# Designing a nanobody against an IS30-like HTH domain

A tyrosine near the start of the target chain, flanked by a tryptophan and an aspartate, marks the site studied here. The target is the transposase IS30-like HTH domain-containing protein from Methanocorpusculum labreanum, possibly just one domain of it, and the binder is a nanobody (VHH).

Target sequence: MRHWYDFPELLDRRKLKGLVDAGLSVRELSVREGCSRQCVVTALNRHGLTAKGQRGVMPRFLGRRKG

Starting nanobody: QVQLVESGGGPVEAGGSLRLSCAASGRTGSIPLLAWFRQAPGKEREFLSVLSWSSGVTSIADSVKGRFTMSRDPAKITVYLQMNGLKPEDTAVYYCAAETDPSGGYIGGEGAYDDWGQGTQVTVSS

Computed backbone of the complex, before any changes:
Amino acid sequence: MRHWYDFPELLDRRKLKGLVDAGLSVRELSVREGCSRQCVVTALNRHGLTAKGQRGVMPRFLGRRKG
Amino acid sequence: QVQLVESGGGPVEAGGSLRLSCAASGRTGSIPLLAWFRQAPGKEREFLSVLSWSSGVTSIADSVKGRFTMSRDPAKITVYLQMNGLKPEDTAVYYCAAETDPSGGYIGGEGAYDDWGQGTQVTVSS
Repeated sequence: MRHWYDFPELLDRRKLKGLVDAGLSVRELSVREGCSRQCVVTALNRHGLTAKGQRGVMPRFLGRRKG
Repeated sequence: QVQLVESGGGPVEAGGSLRLSCAASGRTGSIPLLAWFRQAPGKEREFLSVLSWSSGVTSIADSVKGRFTMSRDPAKITVYLQMNGLKPEDTAVYYCAAETDPSGGYIGGEGAYDDWGQGTQVTVSS
């Protein structure tokens, strides 16, 4: 199983932001990367980005600090 | 847990280069992410780069893109920060950090990382 951080365009914030700014939705990113929509949403959340169509897969809470 | 030891810092002239190393030991079998941060005097820690251990894929902060690159050596369980075109503004203590218990938090925030090295000083003179 590949994690979101194993996809170059999802780990590289600049590349991911570029795709989001170009208007790609979560679904389009999922198809482009060959990974699940949740994988894409995880990457977006870990970078503090939001894409079109993210509403239905958005986690309830993000940004919890580790000790 | 994971122990991280940075090395390779020191004095360097402006325009010069340094390669920092961060050797990981301890419970290294499940480190998803390793990152470099730096902290200049009187400032908060600044995110520089992150590497996926399993794939070697990296992301670099805009402030150092084109000058700094991150890489790994799987055989030595070590990551590197190659710093080129160094400026006096790069003077800082450089820290290596590992995420071993994923929180889902912002990857550029220091709170995302569980284990930290003690740092290595880089001093860039003009």

Numbering runs sequentially along each chain, with no antibody scheme. At the outset, the binder's CDR1 and CDR2 loops meet that tyrosine, Y5, while CDR3 reaches target R46, H47 and K66. All structures and binding effects here are computed estimates that experiments would have to confirm.

Every change is made in the binder and compared with the best design so far.

## L33M + T100A

What happens with methionine in CDR1 and alanine in CDR3?

The design ranks worse and is set aside. Binder L33 rests against target Y5 beforehand, while T100 has no steady contact. The variant cannot be placed reliably on the target. Flexible methionine may support the ring less well than leucine, but either change could be responsible.

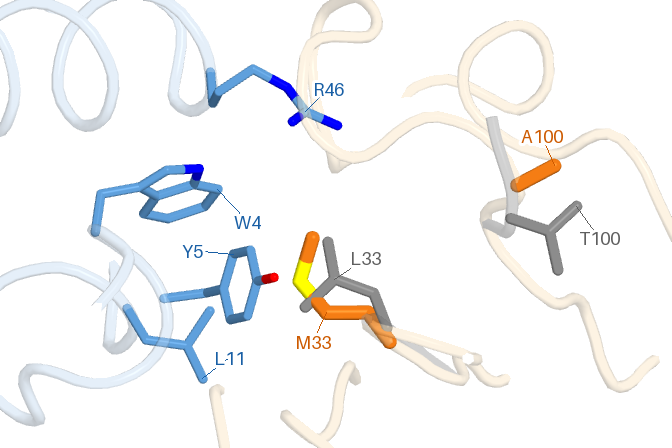
L33M + T100A near target W4, Y5, L11 and R46, with old side chains gray, new ones orange and target residues blue. These views use one predicted model apiece and draw its polar contacts as dashes; the text goes by what most predictions agree on, which may be fewer bonds.

## Y113F

Does the hydroxyl of this CDR3 tyrosine matter?

Computed binding goes down without it, so the tyrosine stays. Binder Y113 only grazes target K66, yet the phenylalanine variant has no dependable pose. So faint a contact does not explain the result; the hydroxyl may help shape the loop.

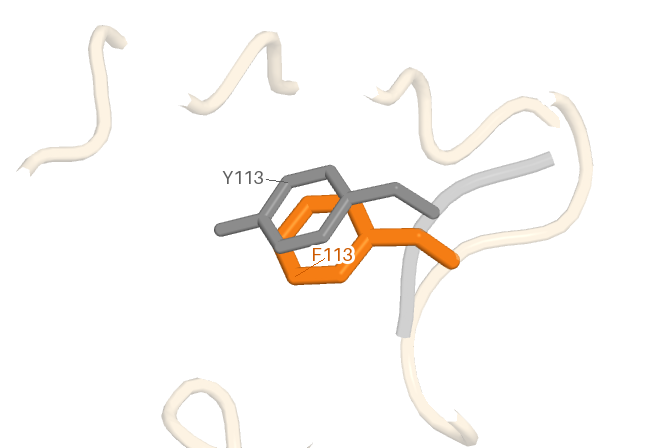
Y113F, with no target residue close enough to be drawn.

## L33Y + G104I

How do larger side chains fare in CDR1 and CDR3?

The calculation disfavors the pair, and it is dropped. Binder L33 lies against target Y5, and G104 brushes target R46 and L62. The variant's placement is uncertain. Tyrosine could crowd Y5, or isoleucine could restrict a bend that glycine allows.

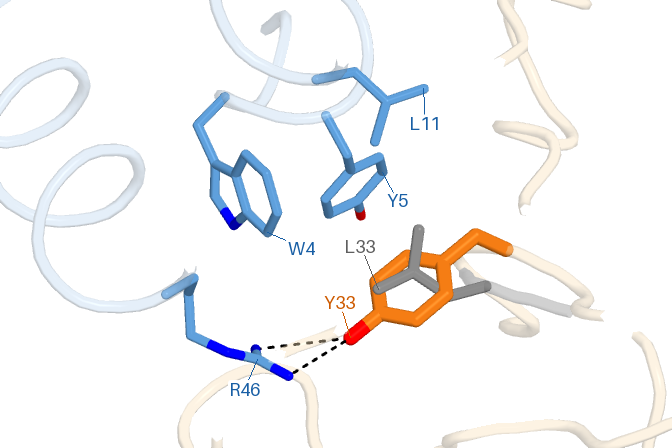
L33Y with target W4, Y5, L11 and R46.

## V57I

What does one extra carbon do in CDR2?

This design ranks higher and becomes the best so far. Binder V57 sits against target P8 and L11; isoleucine keeps both and also reaches D6. Elsewhere, binder S52 loses its hydrogen bond to D6, and S103 its contact with target K66. Fuller coverage of a largely nonpolar patch probably outweighs those losses.

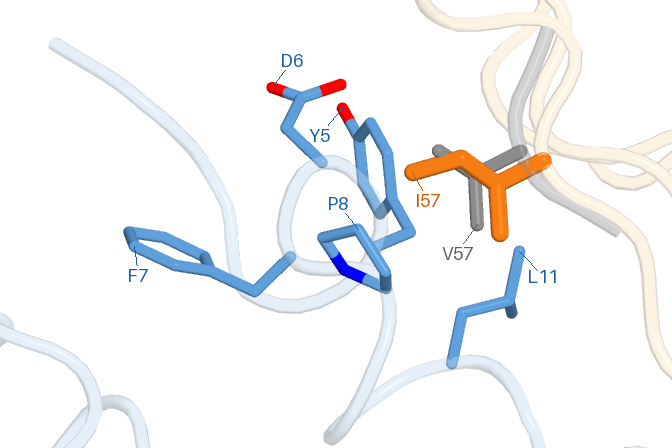
V57I with target Y5, D6, F7, P8 and L11.

## Y106F

How does phenylalanine compare with tyrosine at this CDR3 position?

The ranking is essentially unchanged, and V57I alone remains the best design so far. Either ring leans on target H47, which suggests that the hydroxyl adds little here.

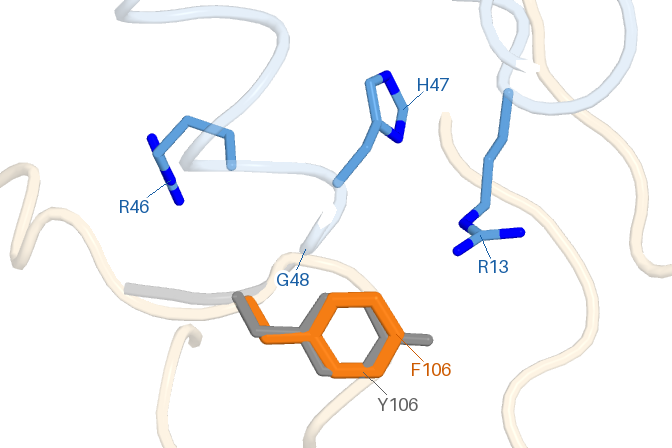
Y106F with target R13, R46, H47 and G48.

## S54E

What follows when glutamate replaces this CDR2 serine?

The predicted effect is strongly negative, so serine stays. Binder S54 hydrogen-bonds to target D6, whereas the variant finds no reliable pose. Glutamate cannot donate that bond in its usual charged state, and it would probably repel the aspartate.

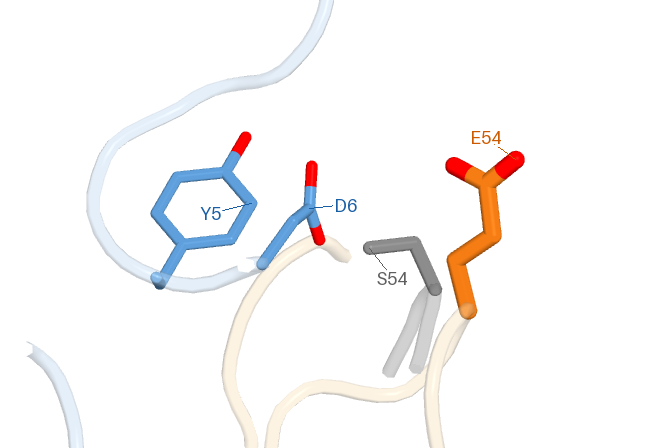
S54E with target Y5 and D6.

## V50D + G104S

What do aspartate in CDR2 and serine in CDR3 do together?

They rank far lower and are discarded. Binder V50 lightly touches target L11, as G104 does target R46, and the new complex cannot be modelled with confidence. A charge beside leucine may be costly, or the loop may need its glycine.

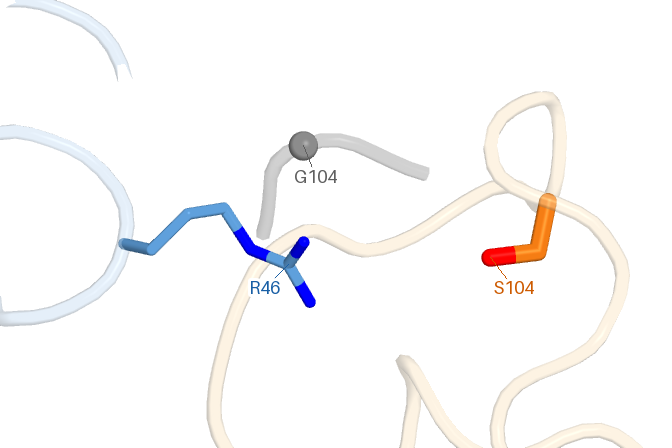
G104S near target R46, with the variant laid onto the earlier design's pose.

## S52I + S59L

How does the design respond when these CDR2 serines become hydrophobic?

Computed binding falls sharply, and neither change is kept. Binder S52 touches target Y5 and hydrogen-bonds to its backbone; isoleucine touches W4 and Y5 without that bond. Binder S59 contacts target D12 and bonds to the R13 backbone, while leucine meets L11 instead.

The pose shifts too. Binder P32 and L33 leave Y5, S55 and I57 move against it, and S54 switches its hydrogen bond from D6 to Y5. The new packing apparently cannot replace the original arrangement.

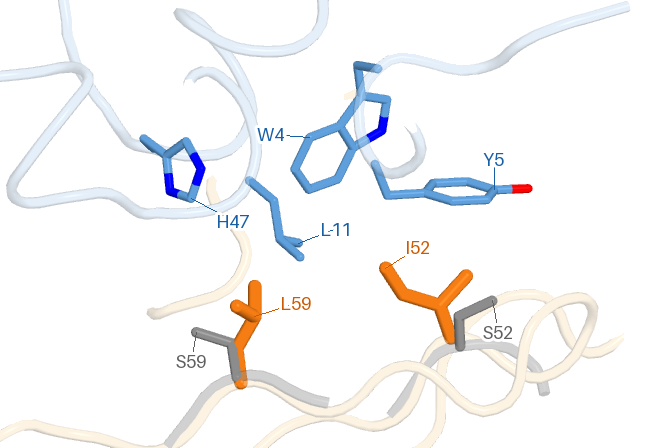
S52I + S59L with target W4, Y5, L11 and H47, the old binder laid onto the new pose.

## S52M + Y106P

What comes of methionine in CDR2 alongside proline in CDR3?

The design ranks much worse and is left behind. No trustworthy pose emerges. Methionine lacks the hydroxyl with which binder S52 bonds to the target's Y5 backbone, and proline removes the ring lying on target H47 while constraining the loop. Either could account for the drop.

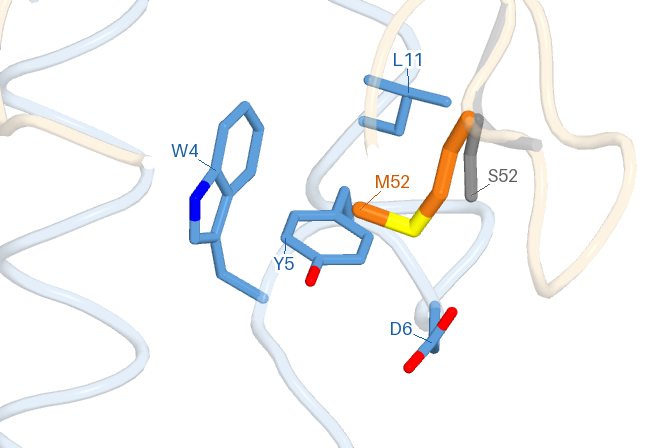
S52M near target W4, Y5, D6 and L11, with the variant laid onto the earlier design's pose.

## S52V + G105D

How does valine in CDR2 work with aspartate in CDR3?

The pair is heavily disfavored by the calculation and goes no further. Beforehand, binder S52 bonds to the target's Y5 backbone, and the backbone of G105 bonds to target R46. Afterwards the pose is unresolved. Aspartate might attract an arginine, but it could also distort the loop, and valine offers no side-chain hydrogen bond.

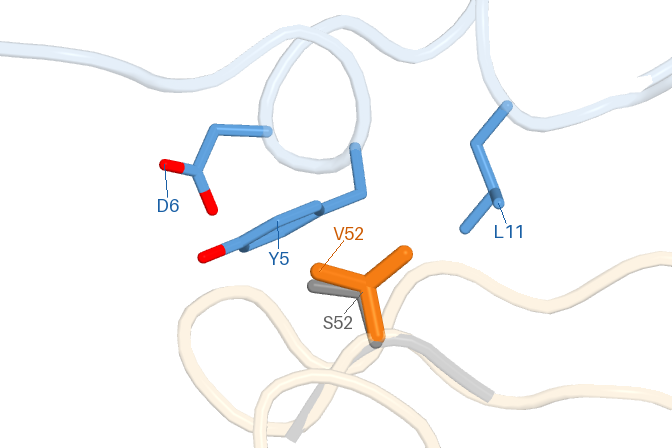
S52V near target Y5, D6 and L11, with the variant laid onto the earlier design's pose.

## T58S + S103N

What is the effect of exchanging small polar residues in CDR2 and CDR3?

Computed binding goes down a long way, so both are dropped. Binder position 58 skims target L11 and D12 with either residue, and 103 has no steady contact either way. Binder I57 loses touch with target D6, but that hardly explains so large a decline.

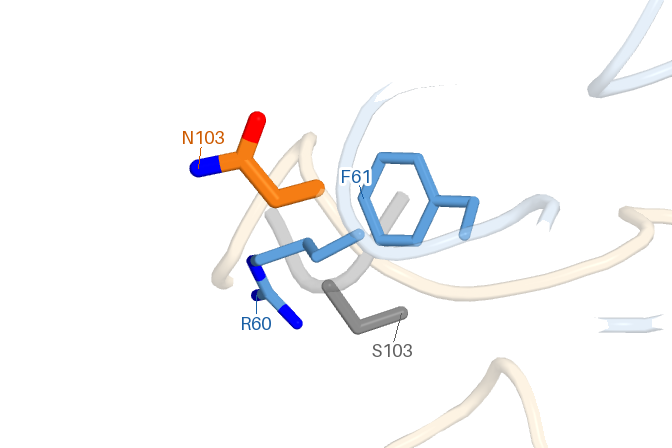
S103N with target R60 and F61.

## S52Q

Can glutamine stand in for this CDR2 serine?

It ranks far lower, and serine is retained. The binder's S52 fits against target Y5 and bonds to its backbone, while the glutamine variant has no convincing placement. This change isolates the position, and glutamine can also donate hydrogen bonds, so small size seems to matter along with polarity.

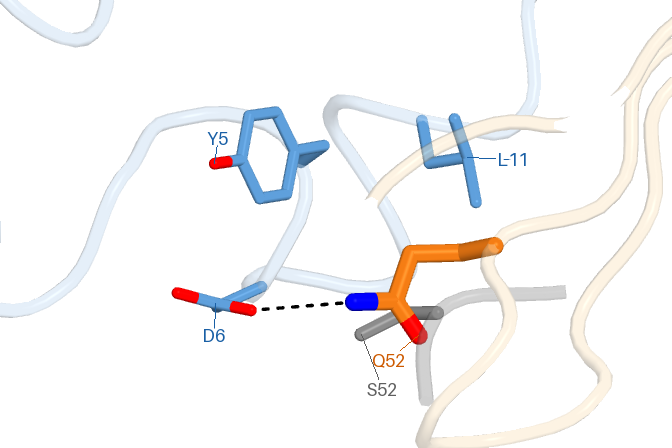
S52Q with target Y5, D6 and L11.

## S103T + Y106L

What happens with threonine and leucine in CDR3?

The predicted effect is positive, and both join V57I in the best design so far. Where binder S103 has no steady partner, threonine hydrogen-bonds to the target's R64 backbone and nestles against R64, R65 and K66. Leucine trades the tyrosine's packing on target H47 for light contact along N45 to G48. The threonine contacts are a plausible cause, though neither change is tested alone.

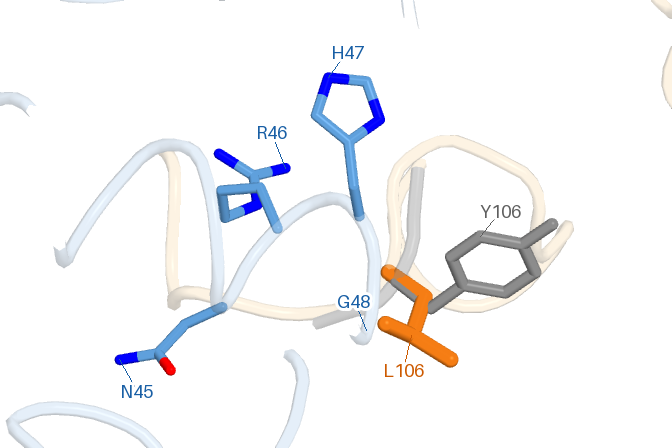
Y106L with target N45, R46, H47 and G48, the old binder laid onto the new pose.

## G111S

What does serine do in place of this CDR3 glycine?

The design ranks about level, and the change is not carried forward. Binder G111 has no lasting target contact, and serine merely brushes target K66. The position seems to tolerate a small side chain without profiting from it.

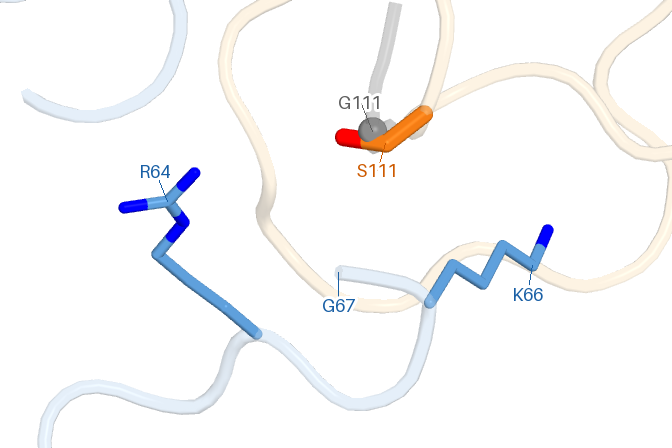
G111S with target R64, K66 and G67.

## E99A + Y113F

How does CDR3 fare with one charge and one hydroxyl removed?

The calculation strongly disfavors this design, so it is set aside. Binder E99 forms a salt bridge with target R46 that alanine cannot make, and position 113 has no steady contact before or after. R46 gains backbone hydrogen bonds from binder P102 and G104 and packing from L106, apparently without making up the loss. The salt bridge probably matters, but Y113F also ranks worse alone in the starting design.

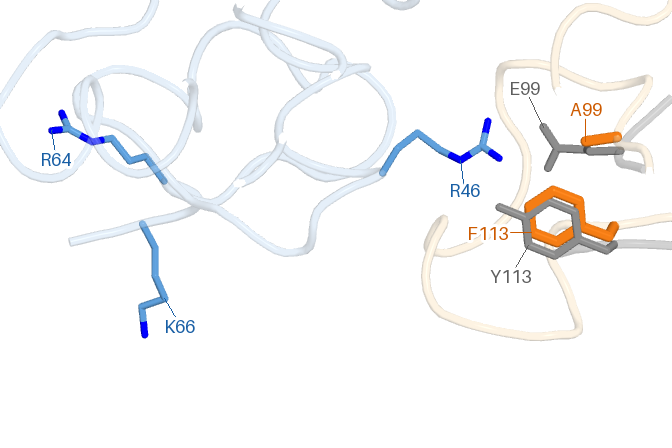
E99A + Y113F with target R46, R64 and K66.

## P32K + D101P

What if CDR1 gives up a proline and CDR3 gains one?

The design ranks lower and is not kept. Lysine at binder position 32 contacts target Y5, as proline does. Binder D101 touches target K66 and makes a backbone hydrogen bond to it, both lost with proline. Binder V50 and S59 gain contact with target L11, while S59 loses its bond to the R13 backbone. The lost bonds may explain the decline.

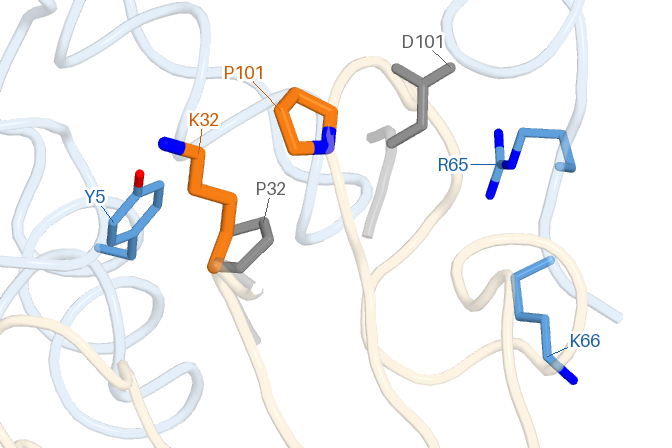
P32K + D101P with target Y5, R65 and K66.

## S55D

How does aspartate suit this CDR2 position?

Computed binding drops steeply, so serine remains. Binder S55 only grazes target Y5 and D6, but aspartate puts a negative charge close to D6. Repulsion is the likely cause, as with S54E next door.

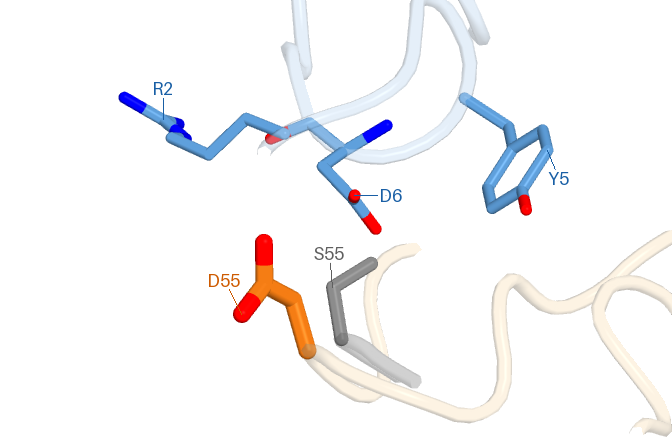
S55D with target R2, Y5 and D6.

## P32R + S59G

What results from arginine in CDR1 and glycine in CDR2?

The pair ranks better and is carried forward. Arginine at binder position 32 keeps the contact with target Y5. Glycine gives up the serine's packing on target D12 and its bond to the R13 backbone, only skimming L11 and D12. Meanwhile binder V50 settles against L11, and S55 gains a hydrogen bond to target D6. CDR2 may sit more snugly, though the credit cannot be divided between the changes.

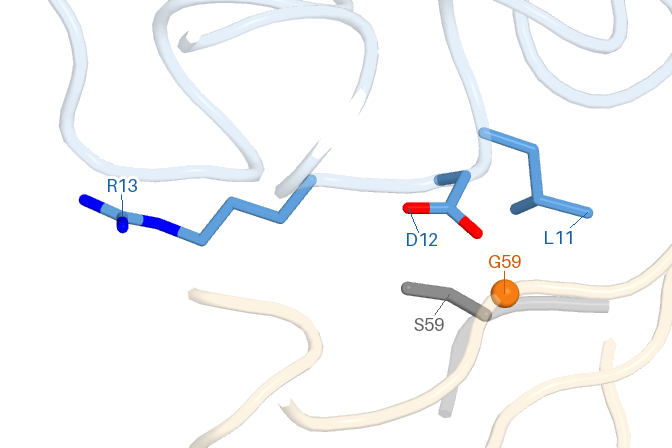
S59G with target L11, D12 and R13.

## The final design

The best design overall carries P32R + V57I + S59G + S103T + Y106L. It ranks far higher than the starting nanobody, and its interface is predicted with confidence.

Final sequence: QVQLVESGGGPVEAGGSLRLSCAASGRTGSIRLLAWFRQAPGKEREFLSVLSWSSGITGIADSVKGRFTMSRDPAKITVYLQMNGLKPEDTAVYYCAAETDPTGGLIGGEGAYDDWGQGTQVTVSS

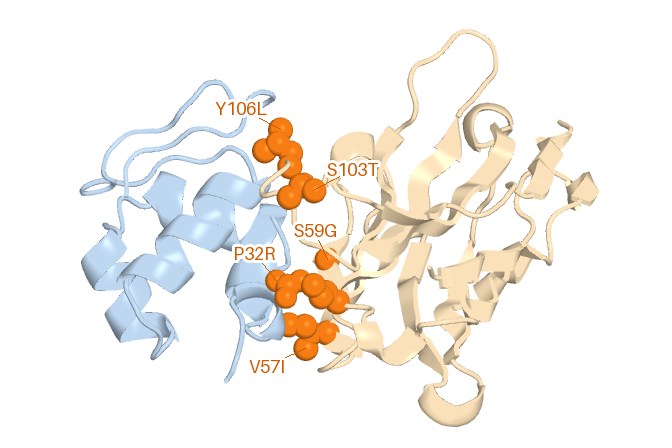
The whole final complex, with the target pale blue, the binder pale orange and side chains that differ from the start as orange spheres.

## What this target wants from a binder

Around target Y5 and D6, the predictions favor close packing and small hydrogen-bond donors. Binder R32 and L33 lie against Y5, and S52 bonds to its backbone. In the final model, S52, S54 and S55 all bond to D6. Beside them, nonpolar side chains suit the surface: I57 covers target D6, F7, P8 and L11, and V50 meets L11.

At target R46, the predictions favor an acidic partner, binder E99, together with backbone hydrogen bonds from G105 and I107. Hydrophobic L106 and I107 cover target H47, with I107 also reaching W4. Framework D62 forms a salt bridge with target R14, although binder K65 puts a like charge nearby. T103 and G59 are favored only as parts of pairs, and neither has a steady contact in the final model.

The calculations argue most clearly against acidic residues at binder positions 54 and 55 and larger side chains at 52. They also favor keeping Y113 and, less certainly because those changes come in pairs, L33, E99, G104 and G105.